The target is a DUF2195 family protein from Enterobacteriaceae.

Target sequence: MGNGCWILKYGCTVCTRNISEIPIYSSLRACVDIKPLKLRHVNNLLILNAEFTVKKNIQQCGCFYSFAHYVSVLLTQEPGEALTNPENHLQEGKFPLEKSRAQDLVISSESFWVKNKKLAVFIDCDWPGG

Starting minibinder sequence: MIEIKLNVNGKKQTIEQIDKSDLLLSIKIFPLEDTNTIIVLFLYYDKKEDRLRRLAQTSPRNFTYEFVL

Predicted starting complex, target first:
């Protein structure tokens, strides 16, 4: 029997991804509840919409500013190692988090190329140059 | 330090500070019609870290950006 018989599910490669398949890691959870709401594909963008409910000012969790910073990463290894290796970074951004809000986070600007890859988002304090 | 400010209805706030030695390479703008917002993607070369940085900002549609040198 040829190897072609064993590749029967390629026609079932769904373009949409379950939102629970993108873990969100954050040092801010003592101050902020983070709830993923919706994952969207728009043009070549993969966008995660999440609700941020601020329980305490994030400066009380050690932030210097009232801005959060996020990084989306390609998980080719353990999450901590992926975060510290810039080659795995896909997209980053900053957003104000003084009060509760929903926020769109761009996870990738090349959504086709990350389609079947393991992804994660890290959300932490914005820091003025480390 | 180069400041990027977002101006919405006359209110300005700094959203990014880029070192003057860095190179801002491109700005791409994607309107999101379903939420009436705009995603702005910044690509710049971080000379200190010797790597490209890809920043995203989501802004209301009625905005302007200012670059302050």
């Amino acid at each position: 029997m040829g190897n072609g018989c064993w590749i029967l599910k390629y026609g079932c490669t769904v373009c949409t991804r379950n939102i629970s398949e993108i873990p969100i890691y954050s040092s801010l959870r003592a101050c902020v509840d983070i709830k993923p709401l919706k994952l969207r594909h728009v043009n070549n963008l993969l966008i995660l919409n999440a609700e941020f409910t601020v329980k305490k000012n994030i400066q009380q969790c050690g932030c210097f500013y009232s801005f959060a910073h996020y990084v989306s990463v390609l998980l080719t290894q353990e999450p901590g190692e992926a975060l510290t290796n810039p080659e795995n970074h896909l997209q980053e951004g900053k957003f104000p988090l003084e009060k509760s809000r929903a926020q769109d986070l761009v996870i990738s600007s090349e959504s086709f190329w990350v389609k079947n890859k393991k992804l994660a988002v890290f959300i932490d304090c914005d820091w003025p140059g480390g | 330090m180069i400041e990027i400010k977002l101006n919405v209805n006359g209110k300005k706030q700094t959203i990014e500070q880029i070192d003057k030695s860095d190179l801002l390479l491109s700005i791409k703008i994607f309107p999101l019609e379903d939420t009436n917002t705009i995603i702005v993607l910044f690509l710049y070369y971080d000379k200190k870290e010797d790597r490209l940085r890809r920043l995203a900002q989501t802004s209301p549609r009625n905005f302007t950006y200012e670059f302050v040198l």

Every structure and every verdict on binding here is a prediction drawn from a modeled interface, not a measurement.

## Step 1: positions 30 and 58

The binder receives p.Phe30Tyr and p.Thr58Ile. Its Phe30 rests against target Leu45, and its Thr58 hydrogen-bonds to the backbone of target Asp104. The calculation is indifferent, so the starting design remains the running best. Tyr30 keeps the Leu45 contact, while Ile58, lacking a hydroxyl, simply leans on Asp104.

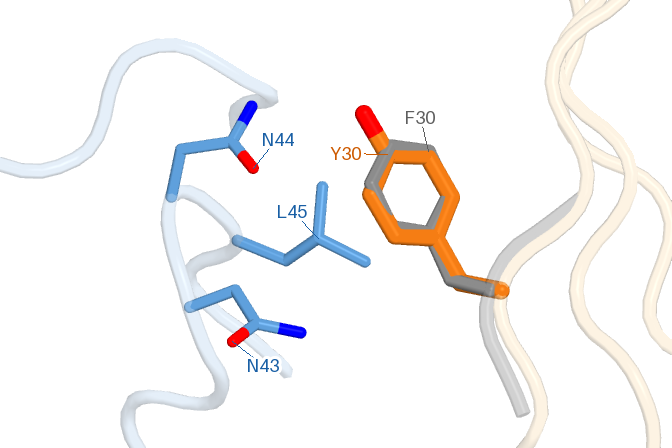
The swap p.Phe30Tyr, old side chain gray and new one orange, with target Asn43, Asn44 and Leu45 in blue. Throughout, dashed lines are the polar contacts of just the one model drawn; a bond that most other predictions lack is treated as absent in the text.

## Step 2: positions 32 and 54

Next come p.Leu32Val and p.Arg54Phe. Binder Leu32, on strand 3, touches target Val42 and Ile47; binder Arg54, on strand 5, makes backbone hydrogen bonds with target Gln91 and Glu92. The calculation strongly disfavors the pair. No reliable binding geometry emerges, so neither swap can be singled out.

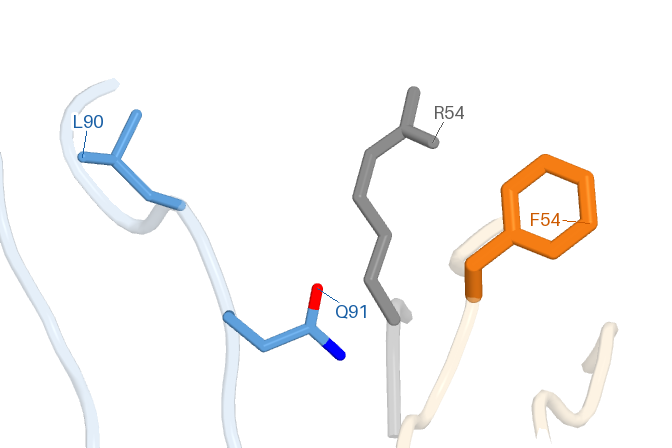
The swap p.Arg54Phe, overlaid on the earlier pose beside target Leu90 and Gln91.

## Step 3: positions 32, 37 and 57

This step combines p.Leu32Phe, p.Thr37Phe and p.Gln57Asp. Binder Leu32 occupies the same hydrophobic patch, while Thr37 and Gln57 only graze target Asp104 and Lys94, respectively. The set is expected to hurt badly. The binder cannot be placed with confidence, perhaps because the added rings crowd the interface.

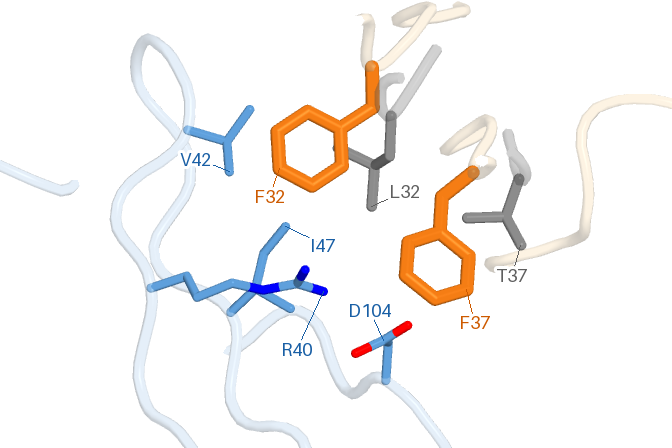
The swaps p.Leu32Phe and p.Thr37Phe with target Arg40, Val42, Ile47 and Asp104.

## Step 4: positions 41 and 53

Here p.Leu41Arg replaces a strand 4 leucine lying against target Val106, and p.Arg53Asn replaces the salt-bridge partner of target Glu92. The calculation heavily disfavors them. Placement is again uncertain; putting charge on a hydrophobic surface and removing an ion pair are both plausible costs.

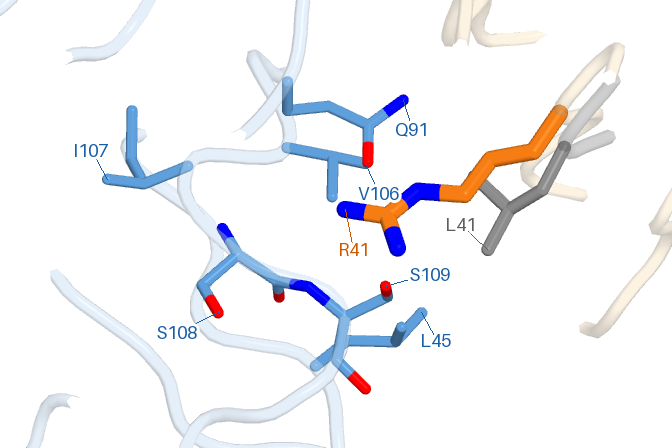
The swap p.Leu41Arg, overlaid on the earlier pose near target Leu45, Gln91 and Val106.

## Step 5: position 15

The swap p.Ile15Val shortens a strand 2 residue that brushes target Lys94. The prediction hardly moves, and the swap is not kept. Val15 has no lasting contact, and binder Thr58 loses its bond to target Asp104.

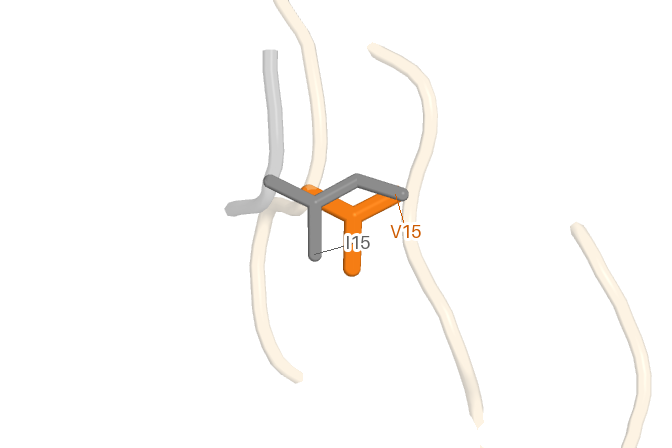
The swap p.Ile15Val, with no target residue near enough to draw.

## Step 6: positions 8, 30 and 58

Now p.Val8His joins p.Phe30Tyr and p.Thr58Ile. Binder Val8, on strand 1, has no stable partner, while Phe30 and Thr58 meet target Leu45 and Asp104. The calculation favors the trio, which becomes the running best.

Ile58 now nestles against target Tyr70, Asp104 and Leu105 and pairs its backbone with target Lys94, as neighboring strands do in a sheet. Binder Leu6 and Ile15 reach target Phe67, though packing around target Val42 and Ile47 loosens. Only His8 separates this design from step 1, yet it makes no steady contact, so it presumably acts indirectly, through how the binder sits.

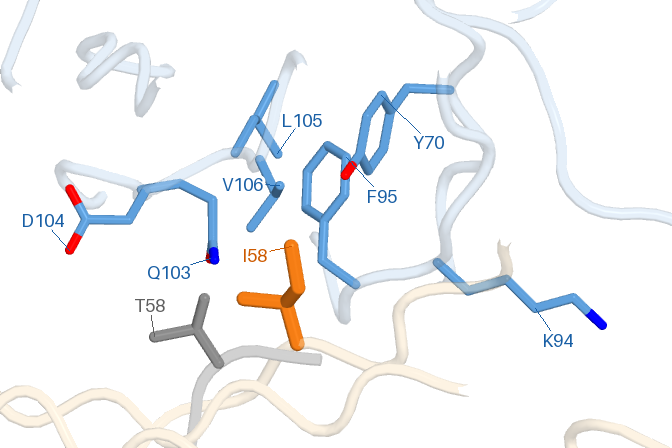
The swap p.Thr58Ile among target Tyr70, Lys94, Asp104 and Leu105.

## Step 7: positions 15, 57 and 63

The swaps are p.Ile15Val, p.Gln57Val and p.Phe63Tyr. Binder Ile15 contacts target Phe67 and Lys94, Gln57 lies against that lysine, and loop residue Phe63 meets target Pro96. Together they are expected to help greatly, and all are carried forward. Val15 and Tyr63 keep the old contacts, while Val57 only skims Lys94. The contacts do not explain the gain, though valine's preference for strands may contribute.

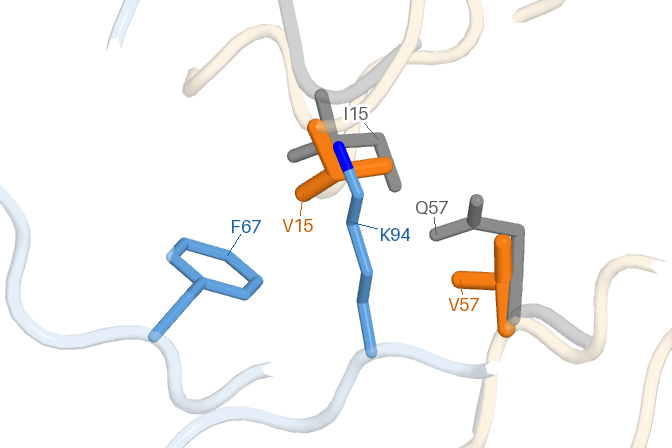
The swaps p.Ile15Val and p.Gln57Val with target Phe67 and Lys94.

## Step 8: positions 13 and 61

With p.Gln13Thr and p.Arg61Ser, the binder changes a strand 2 residue touching target Phe67 and a loop residue without a steady partner. This pair is favored and enters the running best. Thr13 reaches target Tyr65 as well as Phe67, Ser61 stays free, and binder Leu55 gains contact with target Lys94. Broader packing against the aromatic rings may be the benefit.

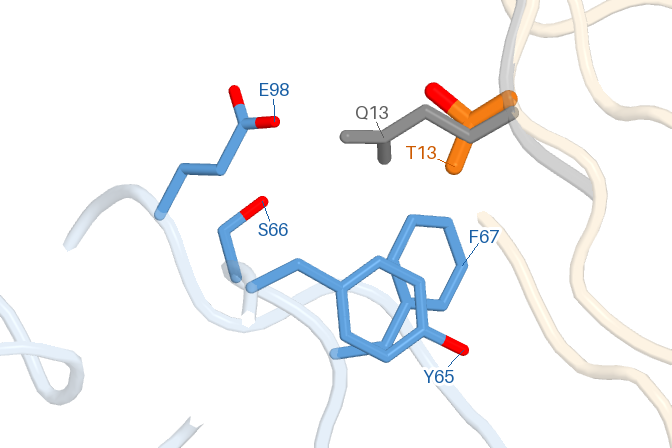
The swap p.Gln13Thr beside target Tyr65 and Phe67.

## Step 9: positions 6, 32 and 60

This step tries p.Leu6Ile, p.Leu32Phe and p.Pro60Arg. Binder Leu6 touches target Phe67, Leu32 now only skirts its patch, and Pro60 sits against target Pro96 and Arg101. The calculation strongly disfavors the set. Ile6 keeps its contact and Phe32 reaches target Val42 and Ile47, but Arg60 leaves Pro96 and brings positive charge beside Arg101, suggesting repulsion.

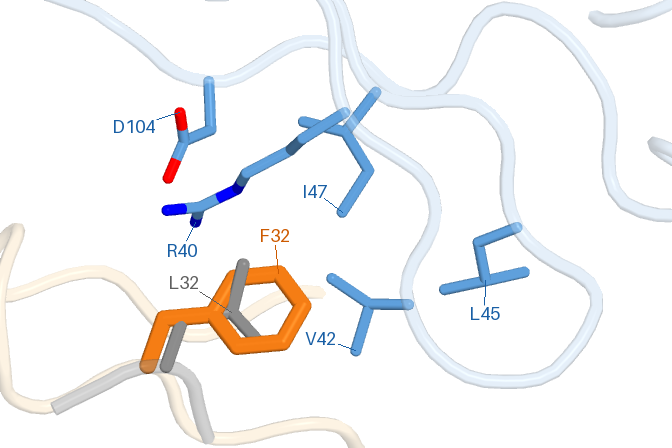
The swap p.Leu32Phe near target Arg40, Val42 and Ile47.

## Step 10: positions 14, 36 and 54

Here the swaps are p.Thr14Val, p.Asn36Phe and p.Arg54Ile. Binder Thr14 grazes target Tyr65 and Pro128, and Asn36 grazes target Arg101. Arg54 has its backbone bonds plus, by now, a salt bridge to target Glu110. They are expected to hurt considerably. Val14 and Phe36 engage little, while Ile54 loses both the bridge and the pairing with target Glu92, a likely part of the cost.

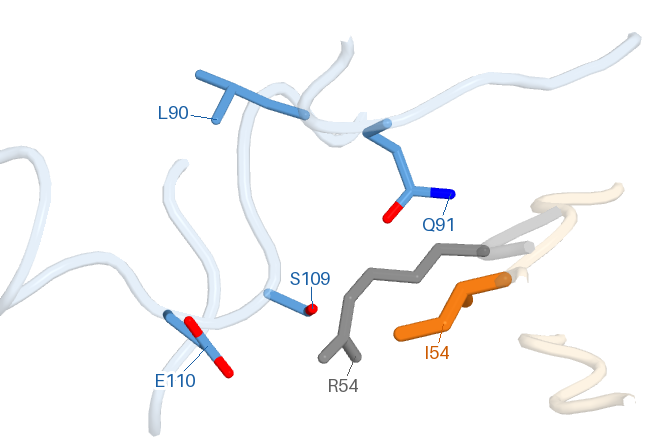
The swap p.Arg54Ile with target Leu90, Gln91, Ser109 and Glu110.

## Step 11: positions 37, 53 and 59

The binder takes p.Thr37Val, p.Arg53Ile and p.Ser59Gln. Its Thr37 hydrogen-bonds to target Arg101, Arg53 pairs with target Glu92, and Ser59 touches target Pro96. The result is sharply disfavored, with no dependable pose. Valine and isoleucine cannot make the polar side-chain bonds they replace, which may be why.

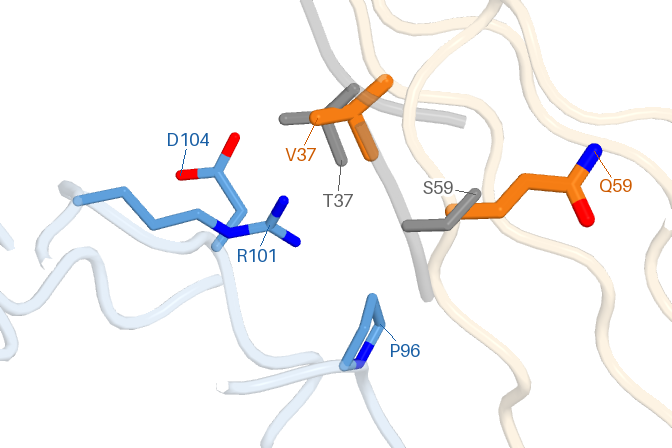
The swaps p.Thr37Val and p.Ser59Gln with target Pro96, Arg101 and Asp104.

## Step 12: positions 17, 39 and 41

Next are p.Gln17Lys, p.Ile39Ser and p.Leu41Val. Binder Gln17 brushes target Gly129, while Ile39 and Leu41, on strand 4, cover target Val106 and Leu45. These swaps are expected to hurt severely. Lys17 finds no partner, and Ser39 and Val41 scarcely reach the target. The shorter side chains probably leave its hydrophobic surface poorly covered.

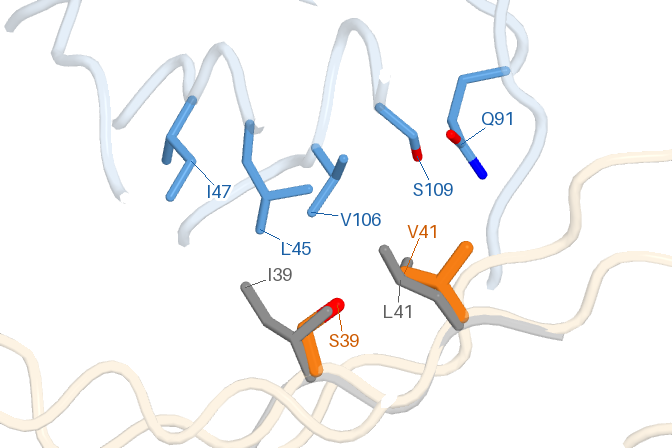
The swaps p.Leu41Val and p.Ile39Ser facing target Leu45, Ile47 and Val106.

## Step 13: positions 14, 32 and 58

This step brings p.Thr14Val, p.Leu32Trp and p.Ile58Asn. Binder Thr14 and Leu32 make glancing contacts, whereas Ile58 sits against target Tyr70 and Leu105. The calculation strongly disfavors the combination. Trp32 adds packing and a hydrogen bond to target Asp104. Asn58 keeps the pairing with target Lys94 and bonds to Asp104, but leaves Tyr70 and Leu105, so the new bonds may not repay the lost hydrophobic contact.

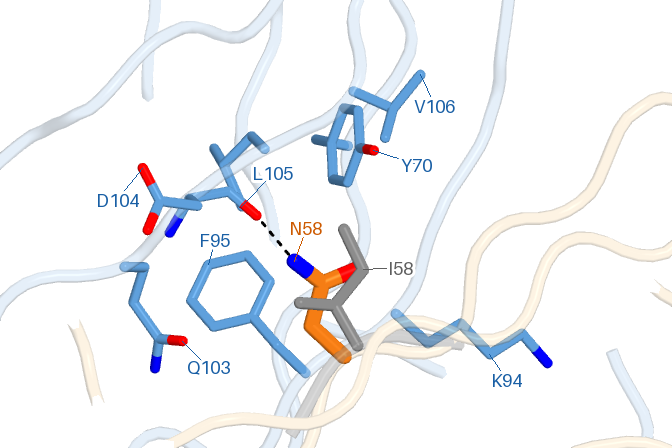
The swap p.Ile58Asn among target Tyr70, Lys94, Asp104 and Leu105.

## Step 14: position 54

On its own, p.Arg54Trp replaces the arginine linked to target Gln91, Glu92 and Glu110. It is expected to hurt. Trp54 retains only the backbone bond to Gln91, and binder Leu41 slips off target Leu45. A bulky neutral ring cannot form the salt bridge and seems to disturb the strand pairing too.

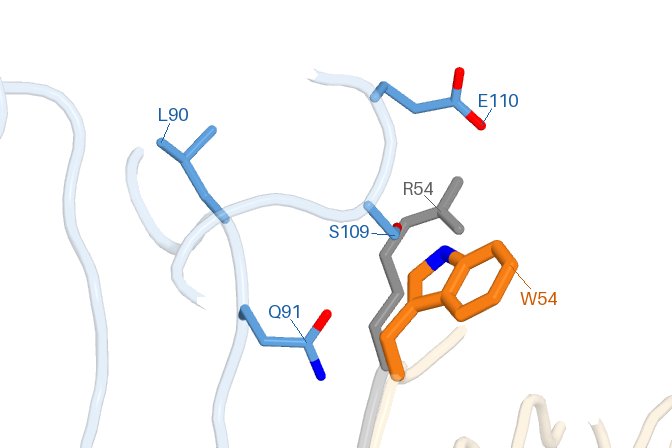
The swap p.Arg54Trp beside target Gln91 and Glu110.

## Step 15: positions 32, 54 and 60

The swaps p.Leu32Lys, p.Arg54Lys and p.Pro60Asp alter the lightly engaged leucine, that same arginine, and the proline against target Pro96 and Arg101. They are heavily disfavored. Lys32 has no steady contact, Lys54 keeps the backbone bonds without reaching target Glu110, and Asp60 forms a salt bridge with Arg101. The binder shifts and its Asp34 loses target Arg40, so disruption elsewhere may outweigh the new ion pair.

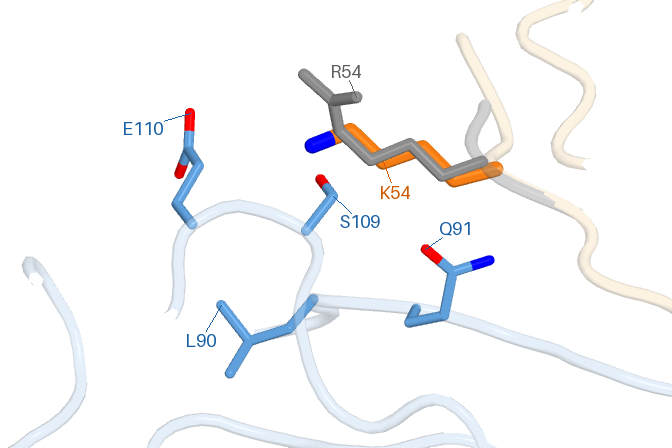
The swap p.Arg54Lys near target Gln91 and Glu110.

## Step 16: position 16

On strand 2, p.Glu16His replaces a glutamate that forms a salt bridge with target Lys94. The calculation favors it, making this the running best. His16 both hydrogen-bonds to Lys94 and lies against it, while binder Thr35 and Asn36 gain bonds to target Arg40 and Arg101, respectively. Lysine has a long hydrocarbon stem, so a polar ring may suit it better here than an opposite charge.

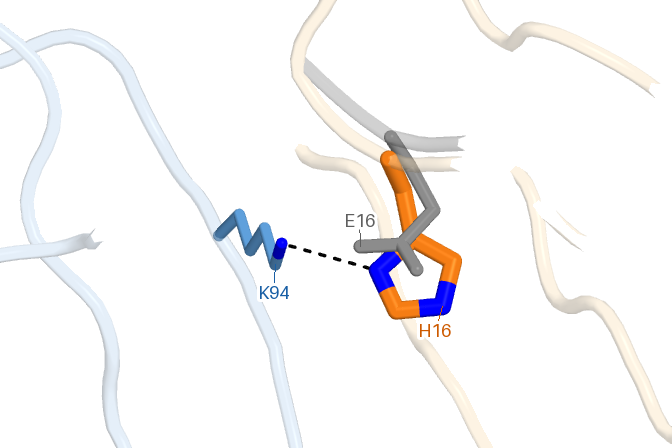
The swap p.Glu16His beside target Lys94.

## Step 17: position 51

The swap p.Arg51Met changes a strand 5 residue resting on target Pro86. It is expected neither to help nor to hurt, and Arg51 stays. Met51 makes the same contact, suggesting that a long side chain matters more here than charge.

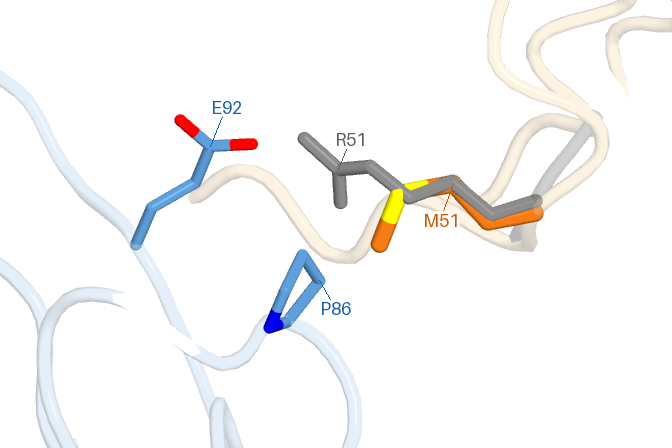
The swap p.Arg51Met with target Pro86 and Glu92.

## Step 18: positions 14, 54 and 59

Here p.Thr14Tyr accompanies p.Arg54Ser and p.Ser59Tyr. Binder Thr14 skims target Tyr65, Arg54 bonds to target Gln91 and Glu92, and Ser59 meets target Pro96. The calculation strongly disfavors them. The tyrosines find no new partners, and Ser54 adds a bond to Gln91 but loses the Glu92 pairing. A loosened strand edge is one possible cause.

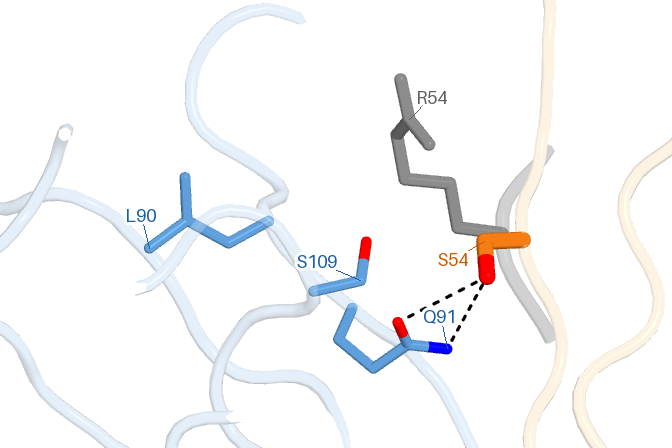
The swap p.Arg54Ser near target Leu90, Gln91 and Ser109.

## Step 19: positions 14, 32 and 51

The swaps are p.Thr14Trp, p.Leu32Asp and p.Arg51Met. Binder Thr14 brushes target Tyr65, Leu32 lies loosely near target Arg40, Val42, Ile47 and Asp104, and Arg51 touches target Pro86. The set is expected to hurt greatly. Trp14 reaches target Pro128 and Gly129, while Met51 eases off Pro86. Asp32 pairs with Arg40, but binder Asp34 and Thr35 lose their bonds to it. That competition, along with like charge near Asp104, may explain the result.

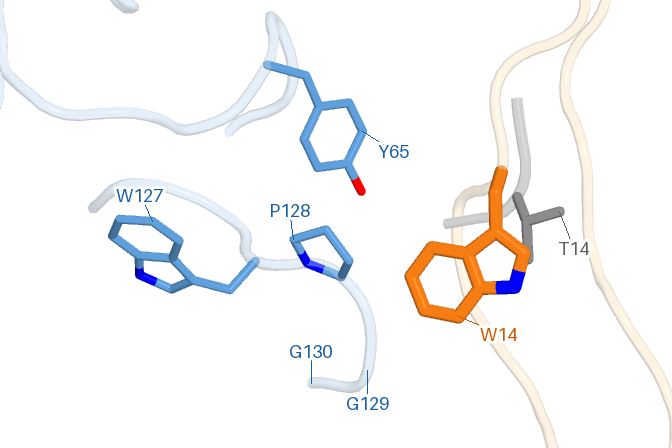
The swap p.Thr14Trp with target Tyr65, Pro128 and Gly129.

## The overall best

The best design is the one from step 16, which the calculation strongly favors over the start and models with a confident interface. It carries p.Val8His, p.Gln13Thr, p.Ile15Val, p.Glu16His, p.Phe30Tyr, p.Gln57Val, p.Thr58Ile, p.Arg61Ser and p.Phe63Tyr.

Final sequence: MIEIKLNHNGKKTTVHQIDKSDLLLSIKIYPLEDTNTIIVLFLYYDKKEDRLRRLAVISPSNYTYEFVL

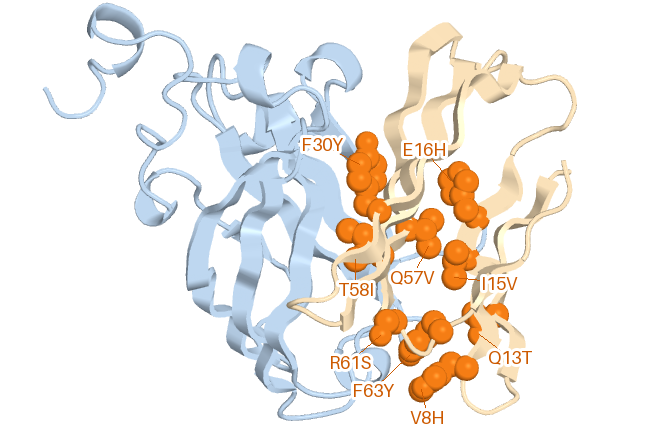
The whole final complex, target pale blue and binder pale orange, with side chains that differ from the start as orange spheres.

## What this target wants

The predictions favor a binder whose strand 5 pairs backbone to backbone with target Glu92 and Lys94, through binder positions 54, 56 and 58. Along it, they favor arginine at 54, a positive charge at 53 facing Glu92, and a hydrophobic residue at 58 against target Tyr70 and Leu105. Histidine is preferred to glutamate at binder position 16, beside Lys94.

Around that strand, the favored designs cover the target's nonpolar surfaces: binder Leu6, Thr13 and Val15 on target Phe67; binder Tyr30, Ile39 and Leu41 over target Leu45 and Val106; and binder Ser59, Pro60 and Tyr63 on target Pro96. Polar side chains at binder positions 34 to 37 suit the region around target Arg40 and Arg101.

The predictions argue against tryptophan at binder position 54. Less firmly, because those swaps come in groups, they also argue against other replacements of Arg54, replacing Leu32 or Arg53, shrinking Ile39 or Leu41, making position 58 polar, and putting a charge at 41 or 60.